Researcher: The target is a DUF1440 domain-containing protein from the Terrabacteria group: MRDAGRGLLAGTMATVGMSALMLAGRRAGLLGKMPPEKITAHLLDRLGLRHDRETQDLLATLLHVGFGALAGAGFEVARRRLRPPLPRLLQGLAFGTAVWTVSYAGWVPALGIMAPPNRDRPGRPAVMLAAHWVYGALLALLSGPQNPAARRRGR

The starting design is a 90-residue minibinder: DDEYEKKMMDIEFEALSKSVDDFFKEAIDKGLDPDETYALQSQTKTNVTNFKIAFKKYDETGDPEYLKKAIEAVGKIAKIFIIIEIEEEQ

Structure prediction before any mutation:
Amino acid sequence: MRDAGRGLLAGTMATVGMSALMLAGRRAGLLGKMPPEKITAHLLDRLGLRHDRETQDLLATLLHVGFGALAGAGFEVARRRLRPPLPRLLQGLAFGTAVWTVSYAGWVPALGIMAPPNRDRPGRPAVMLAAHWVYGALLALLSGPQNPAARRRGR
Amino acid sequence: DDEYEKKMMDIEFEALSKSVDDFFKEAIDKGLDPDETYALQSQTKTNVTNFKIAFKKYDETGDPEYLKKAIEAVGKIAKIFIIIEIEEEQ
Repeated sequence: MRDAGRGLLAGTMATVGMSALMLAGRRAGLLGKMPPEKITAHLLDRLGLRHDRETQDLLATLLHVGFGALAGAGFEVARRRLRPPLPRLLQGLAFGTAVWTVSYAGWVPALGIMAPPNRDRPGRPAVMLAAHWVYGALLALLSGPQNPAARRRGR
Repeated sequence: DDEYEKKMMDIEFEALSKSVDDFFKEAIDKGLDPDETYALQSQTKTNVTNFKIAFKKYDETGDPEYLKKAIEAVGKIAKIFIIIEIEEEQ
């Protein structure tokens, strides 16, 4: 459980950093409406579960943090199983890029929630990619070793 | 709207603080030295608080000095986790 637990912490911290970058991008006029807000509103509309704005904002935040924490746990576990022959930081950046590709360039536009990156508002694709790089970098910095040194050492 | 963004960051910092506590509680439960582990937990929580305060000041003022302080707090958290990794490898 230490691998998953450390991954949950790393994912939560990485999400906070990502959210901070997205907020900075919004203040610079590059982001517009926050993607977790748009995703959650769309899903609730599709399910016929209309809620007041405050409830939707809370759900959007909880889903955003929950996803980031769980993805961080998955990142940590996968690193220990696969042991990629890459520096830790590159593993994190690759993971963040992959999440950006699968979500922001993939299922999000496929469901009609937002325009795909090549037709989105100017600057938003770059801010979102940078935010996922912040996410991936923080995951890497807070992640544990790929080798189970604690298990080996305790024998 | 601006209200979402304020709520989002407050909730996320609270989730982070709880996740720090959960991580270090598990470390103690698994037999790590309580005195050293509590010290690392305290240092981590102090820097989470420093990150929160600095980023909120940046959000209020736009002053890049507060963004720099927020980044410094994140860096100190990362250093603590490097220390933990070194101890786990020994």

Where do they meet?

Modeller: The binder's three helices cover a largely hydrophobic helical face formed by target Leu9, Met13, Val16, Ala20 and Leu23. Target Arg2 and Arg6 flank one end, Arg26 and Arg27 the other. All structures and binding effects here are model predictions, with no measurement behind them. Each trial swaps binder residues in the template, the best design so far.

Researcher: What does glutamate 88 to aspartate do in helix 3?

Modeller: It is predicted to be neutral, so the template stays. The shorter acid gives up a salt bridge to target Arg2, which suggests that this pairing contributes little.

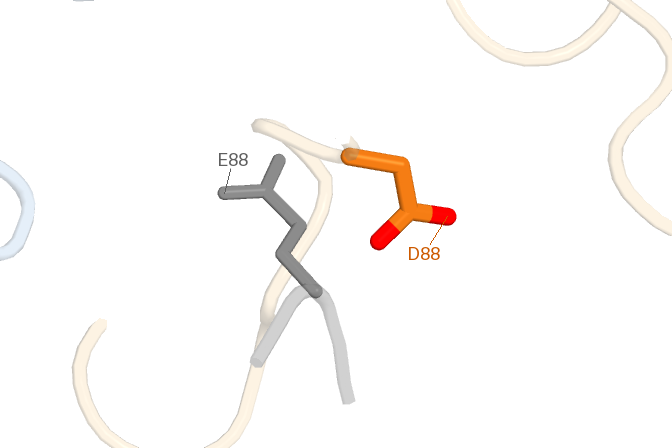
Glutamate 88 to aspartate, with the old binder laid onto the new pose, the old side chain gray and the new orange; target residues, blue in close-ups, are too distant to appear. Throughout, dashed lines are the polar contacts of just the one model drawn; only those that persist from model to model count as bonds in the text.

Researcher: And glutamate 5 to serine, in helix 1?

Modeller: Computed binding goes up, and this becomes the template. Glutamate lies against target Leu23 and forms a salt bridge with Arg26; serine hydrogen-bonds to that arginine instead. Binder Met8 and Met9 now reach target Leu23, so the smaller residue may let its neighbours settle closer.

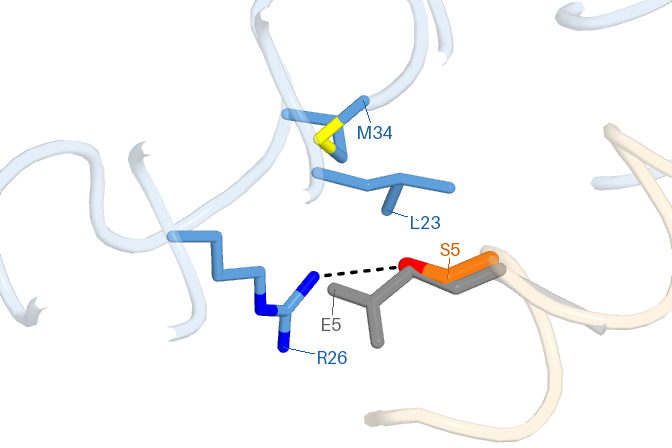
Glutamate 5 to serine, beside target Leu23, Arg26 and Met34.

Researcher: What about aspartate 1 to glutamate, methionine 9 to tyrosine and glutamate 89 to glycine?

Modeller: Predicted affinity is far lower. At the chain's ends, Glu1 gains a salt bridge to target Arg26 and Gly89 sheds only faint contacts. In helix 1, Tyr9 keeps target Leu23 but loses Ser19 and Ala20. A rigid ring may fit there less well than flexible methionine, though that swap is not isolated.

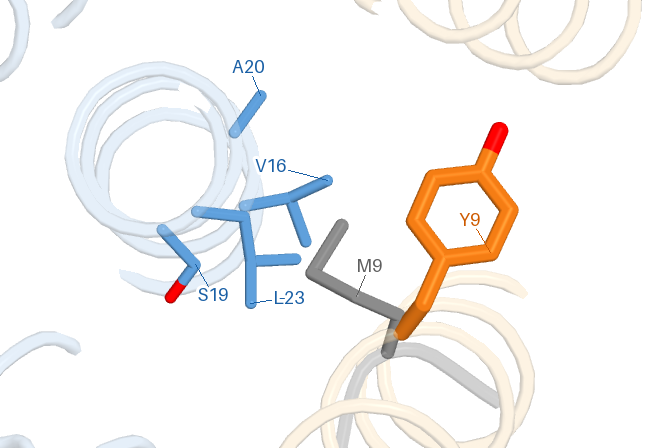
Methionine 9 to tyrosine, with target Val16, Ser19, Ala20 and Leu23.

Researcher: How do serine 5 to alanine, glutamate 12 to glutamine and glutamate 85 to tryptophan fare?

Modeller: Together they are predicted to be deleterious. Ala5 touches target Leu23 but has no hydroxyl for Arg26. Gln12 preserves helix 1's hydrogen bond to target Ser19. In helix 3, Trp85 trades a salt bridge with target Arg88 for wider packing on Arg6 and the loop around Pro145. The lost polar contacts may matter, but their effects cannot be separated.

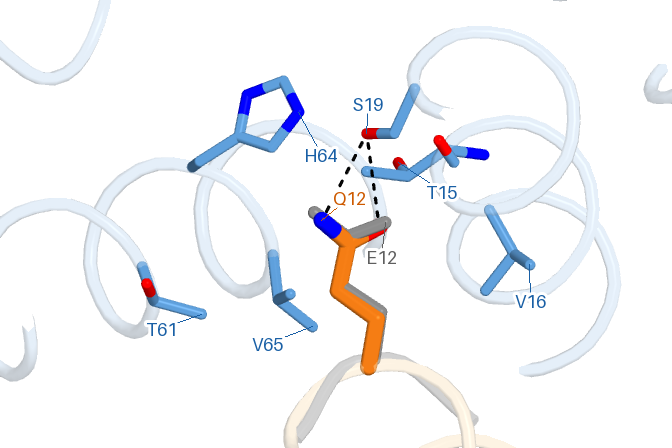
Glutamate 12 to glutamine, among target residues including Ser19 and Val65.

Researcher: Take aspartate 1 to serine, aspartate 2 to leucine and lysine 30 to glutamate.

Modeller: Computed binding is about unchanged. Ser1, like the aspartate, only grazes the target. Leu2 forfeits a salt bridge to target Arg26, while Glu30, at the other end of helix 1, gains one to target Arg2. These could cancel, or both could be minor.

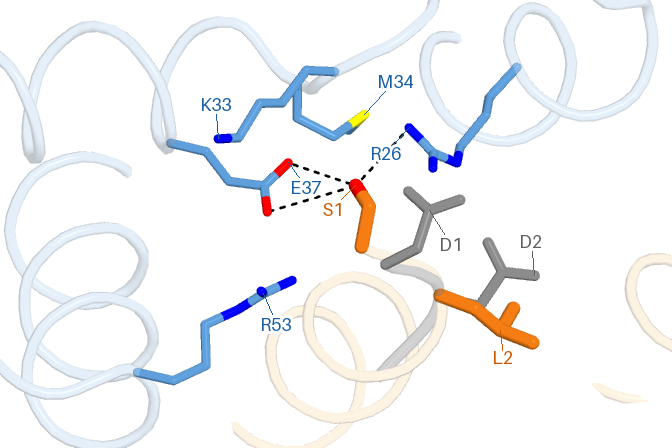
Aspartate 1 to serine and aspartate 2 to leucine, near target Arg26, Glu37 and Arg53.

Researcher: What happens with leucine 16 to tyrosine, midway along helix 1?

Modeller: The design is predicted to bind much more weakly. Leucine nestles among target Thr12, Met13 and Val16. Tyrosine loses the threonine, and binder Phe51 and Val74 both come away from target Met13. The larger, polar-tipped ring probably disrupts packing shared by all three helices.

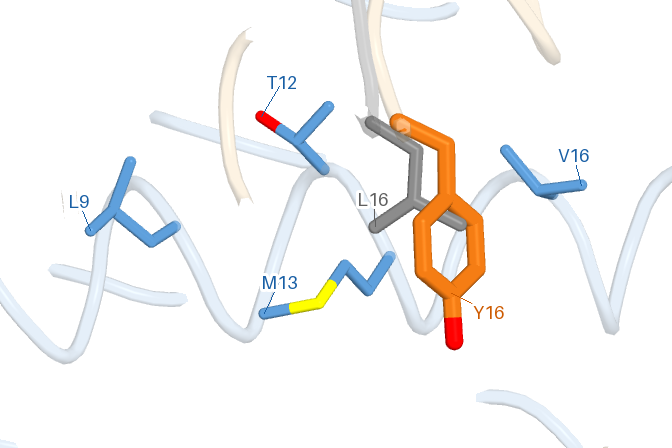
Leucine 16 to tyrosine, with target Leu9, Thr12, Met13 and Val16.

Researcher: And lysine 30 to glutamine?

Modeller: That swap is predicted to be neutral. Lysine rests against target Arg2, whereas glutamine hardly reaches it, and binder Glu88 picks up a salt bridge to that arginine. Removing a positive charge beside another apparently brings little benefit here.

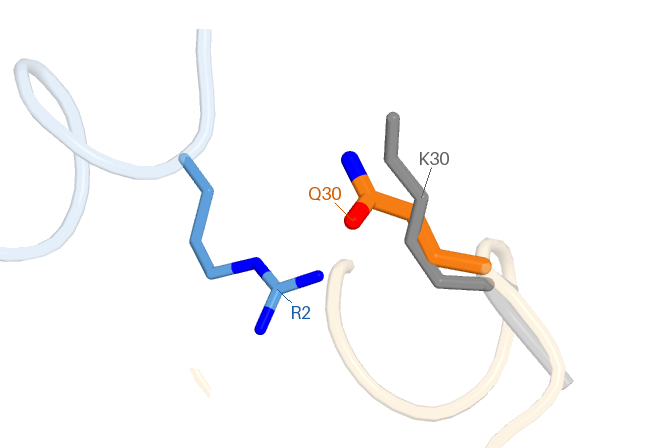
Lysine 30 to glutamine, beside target Arg2.

Researcher: What comes of serine 5 to leucine, phenylalanine 23 to tyrosine and valine 74 to leucine?

Modeller: This is a poorer predicted binder. Leu5 replaces a hydrogen bond with packing on target Leu23, Arg26 and Met34, while binder Met8 and Met9 lose target Leu23. Binder Tyr23, in helix 1, retains target Arg6 and Leu9, and Leu74 in helix 3 adds target Leu138. Crowding at position 5 is plausible but unproven.

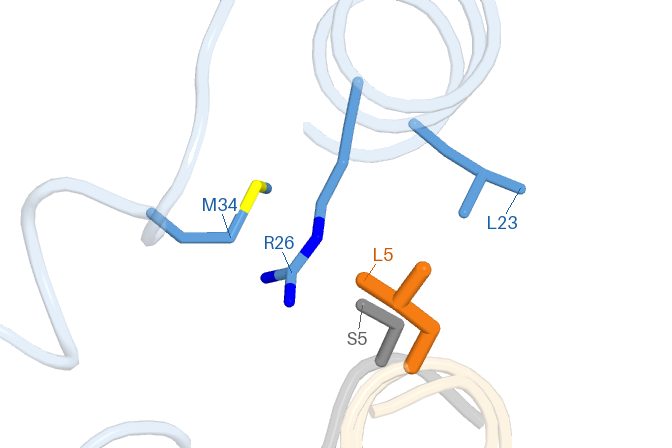
Serine 5 to leucine, with target Leu23, Arg26 and Met34.

Researcher: What about threonine 61 to lysine, in the binder's second helix?

Modeller: Predicted affinity stays about level. A backbone hydrogen bond with target Arg27 gives way to a glancing contact, so that bond seems dispensable.

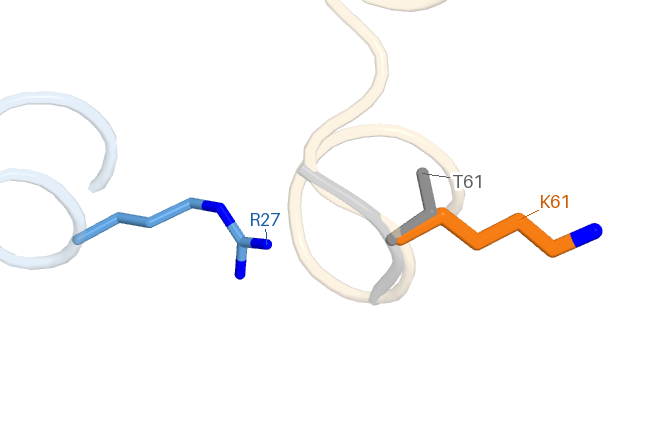
Threonine 61 to lysine, beside target Arg27.

Researcher: And phenylalanine 13 to isoleucine, in helix 1?

Modeller: Computed binding holds steady, and the template keeps phenylalanine. The ring sits against target Val16, which isoleucine only brushes, so an aromatic side chain appears unnecessary here.

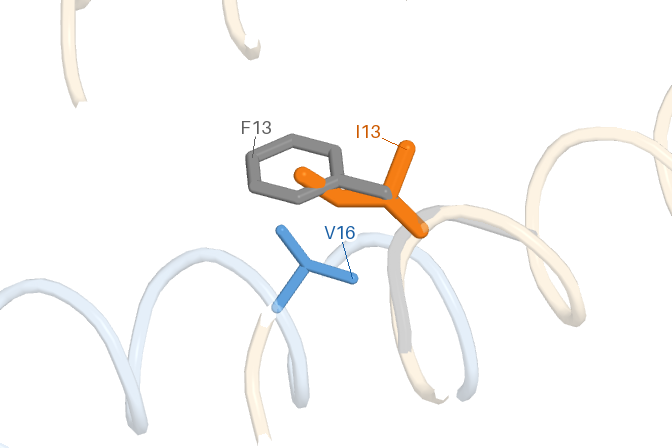
Phenylalanine 13 to isoleucine, beside target Val16.

Researcher: How about aspartate 1 to serine, tyrosine 4 to phenylalanine and phenylalanine 23 to tyrosine?

Modeller: The design is predicted to bind more tightly and becomes the template. Ser1 gains a backbone hydrogen bond to target Glu37, perhaps helped by removing a like charge. Phe4 keeps target Met34, Glu37, Asp57 and Ala60, and Tyr23 keeps target Arg6 and Leu9. Binder Ser5 loses its hydrogen bond to target Arg26, so that bond seems inessential. No single swap can take the credit.

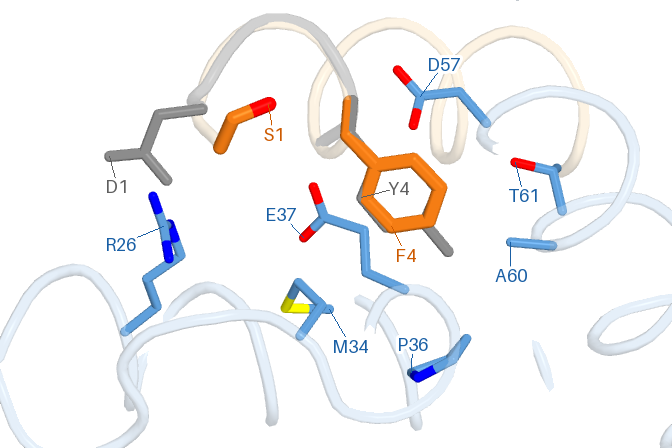
Tyrosine 4 to phenylalanine and aspartate 1 to serine, near target Met34, Glu37, Asp57 and Ala60.

Researcher: What does methionine 9 to serine do?

Modeller: Computed binding goes down sharply. Methionine spans target Ser19 and Leu23, while serine makes no lasting contact, and binder Leu16 also loses target Val16. This spot seems to need hydrophobic reach, perhaps from a flexible chain rather than a ring.

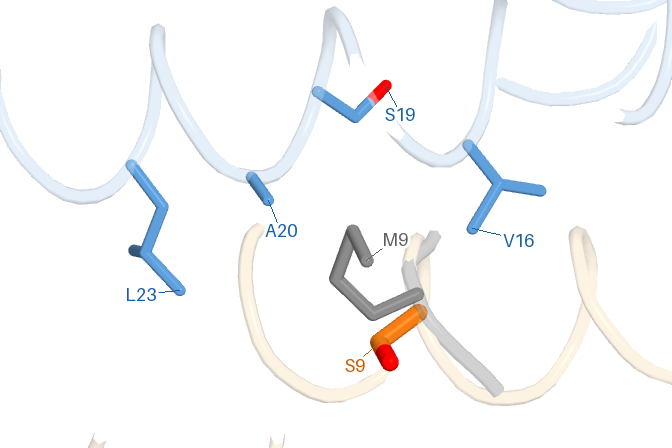
Methionine 9 to serine, with target Val16, Ser19, Ala20 and Leu23.

Researcher: And lysine 30 to glutamate alone?

Modeller: It is predicted to be neutral and is not kept. Lysine only skims target Arg2, whereas glutamate forms a salt bridge with it and hydrogen-bonds to its backbone. These added contacts do not explain the flat result.

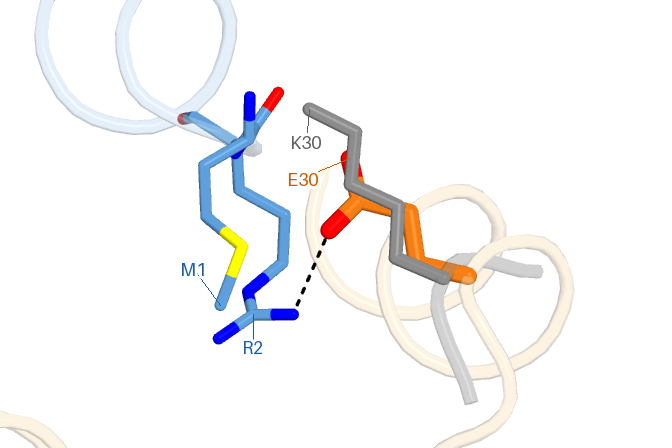
Lysine 30 to glutamate, beside target Met1 and Arg2.

Researcher: Consider phenylalanine 55 to methionine, tyrosine 58 to threonine and glutamate 85 to proline.

Modeller: Predicted affinity is lower. The two helix 2 rings cover target Ala20, Leu23, Ala24 and Arg27, and their replacements lose nearly all of that. Pro85 abandons target Arg88, Gly144 and Pro145, and may strain helix 3. Any of these could contribute.

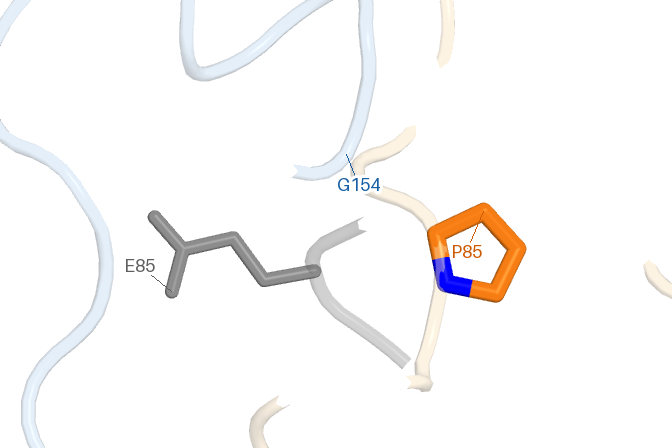
Glutamate 85 to proline, with the old binder laid onto the new pose and target Gly154 drawn.

Researcher: What about lysine 30 to glutamate, phenylalanine 55 to methionine and aspartate 59 to leucine?

Modeller: The combination is predicted to be deleterious. Glu30 pairs with target Arg2, and Leu59 preserves a backbone hydrogen bond to target Arg27. Met55 again loses target Leu23 and scarcely meets Ala20, making the missing ring a suspect, though it is not isolated.

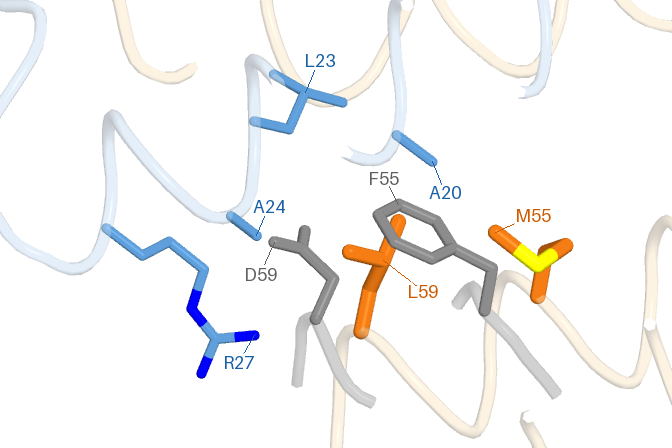
Aspartate 59 to leucine and phenylalanine 55 to methionine, with target Ala20, Leu23, Ala24 and Arg27.

Researcher: And methionine 8 to alanine, methionine 9 to phenylalanine and aspartate 59 to tryptophan?

Modeller: That design is predicted to bind more weakly. Phe9 adds target Val16 and Ala20, and Trp59 leans on target Leu23 and Arg27, but binder Ala8 and Phe4 both lose target Met34. The added bulk may not compensate for a shift at the start of helix 1.

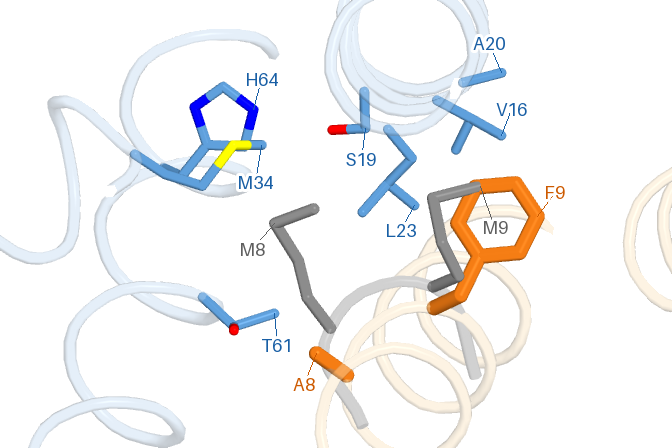
Methionine 9 to phenylalanine and methionine 8 to alanine, near target Val16, Leu23, Met34 and Thr61.

Researcher: Which design is best overall?

Modeller: The best predicted binder combines aspartate 1 to serine, tyrosine 4 to phenylalanine, glutamate 5 to serine and phenylalanine 23 to tyrosine: SDEFSKKMMDIEFEALSKSVDDYFKEAIDKGLDPDETYALQSQTKTNVTNFKIAFKKYDETGDPEYLKKAIEAVGKIAKIFIIIEIEEEQ

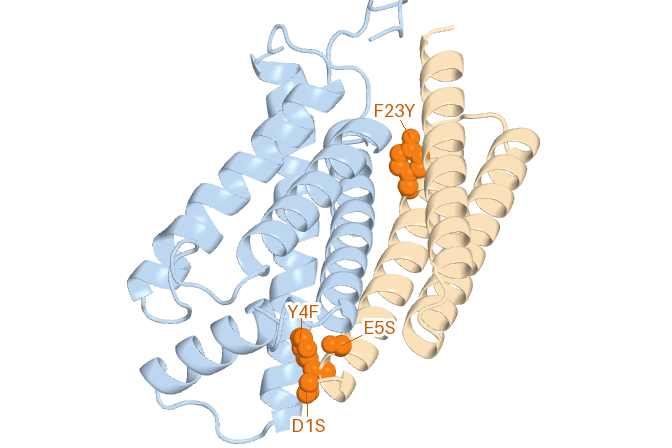
The whole final complex, with the target pale blue, the binder pale orange and side chains that differ from the start as orange spheres.

Researcher: What does this target want from a binder?

Modeller: The predictions favor well-fitted hydrophobic side chains, most clearly binder Leu16 against target Thr12, Met13 and Val16, and binder Met9 against target Ser19 and Leu23. They also favor a small serine at position 5. Binder Phe4, Tyr23, Phe51 and Phe81 extend the packing, and combined swaps tentatively support keeping Met8, Phe55, Tyr58 and Glu85. The predictions argue against tyrosine at 16, serine at 9 and, less certainly, rings at 9 or bulk at 5. Extra salt bridges to target Arg2 bring no evident computed gain.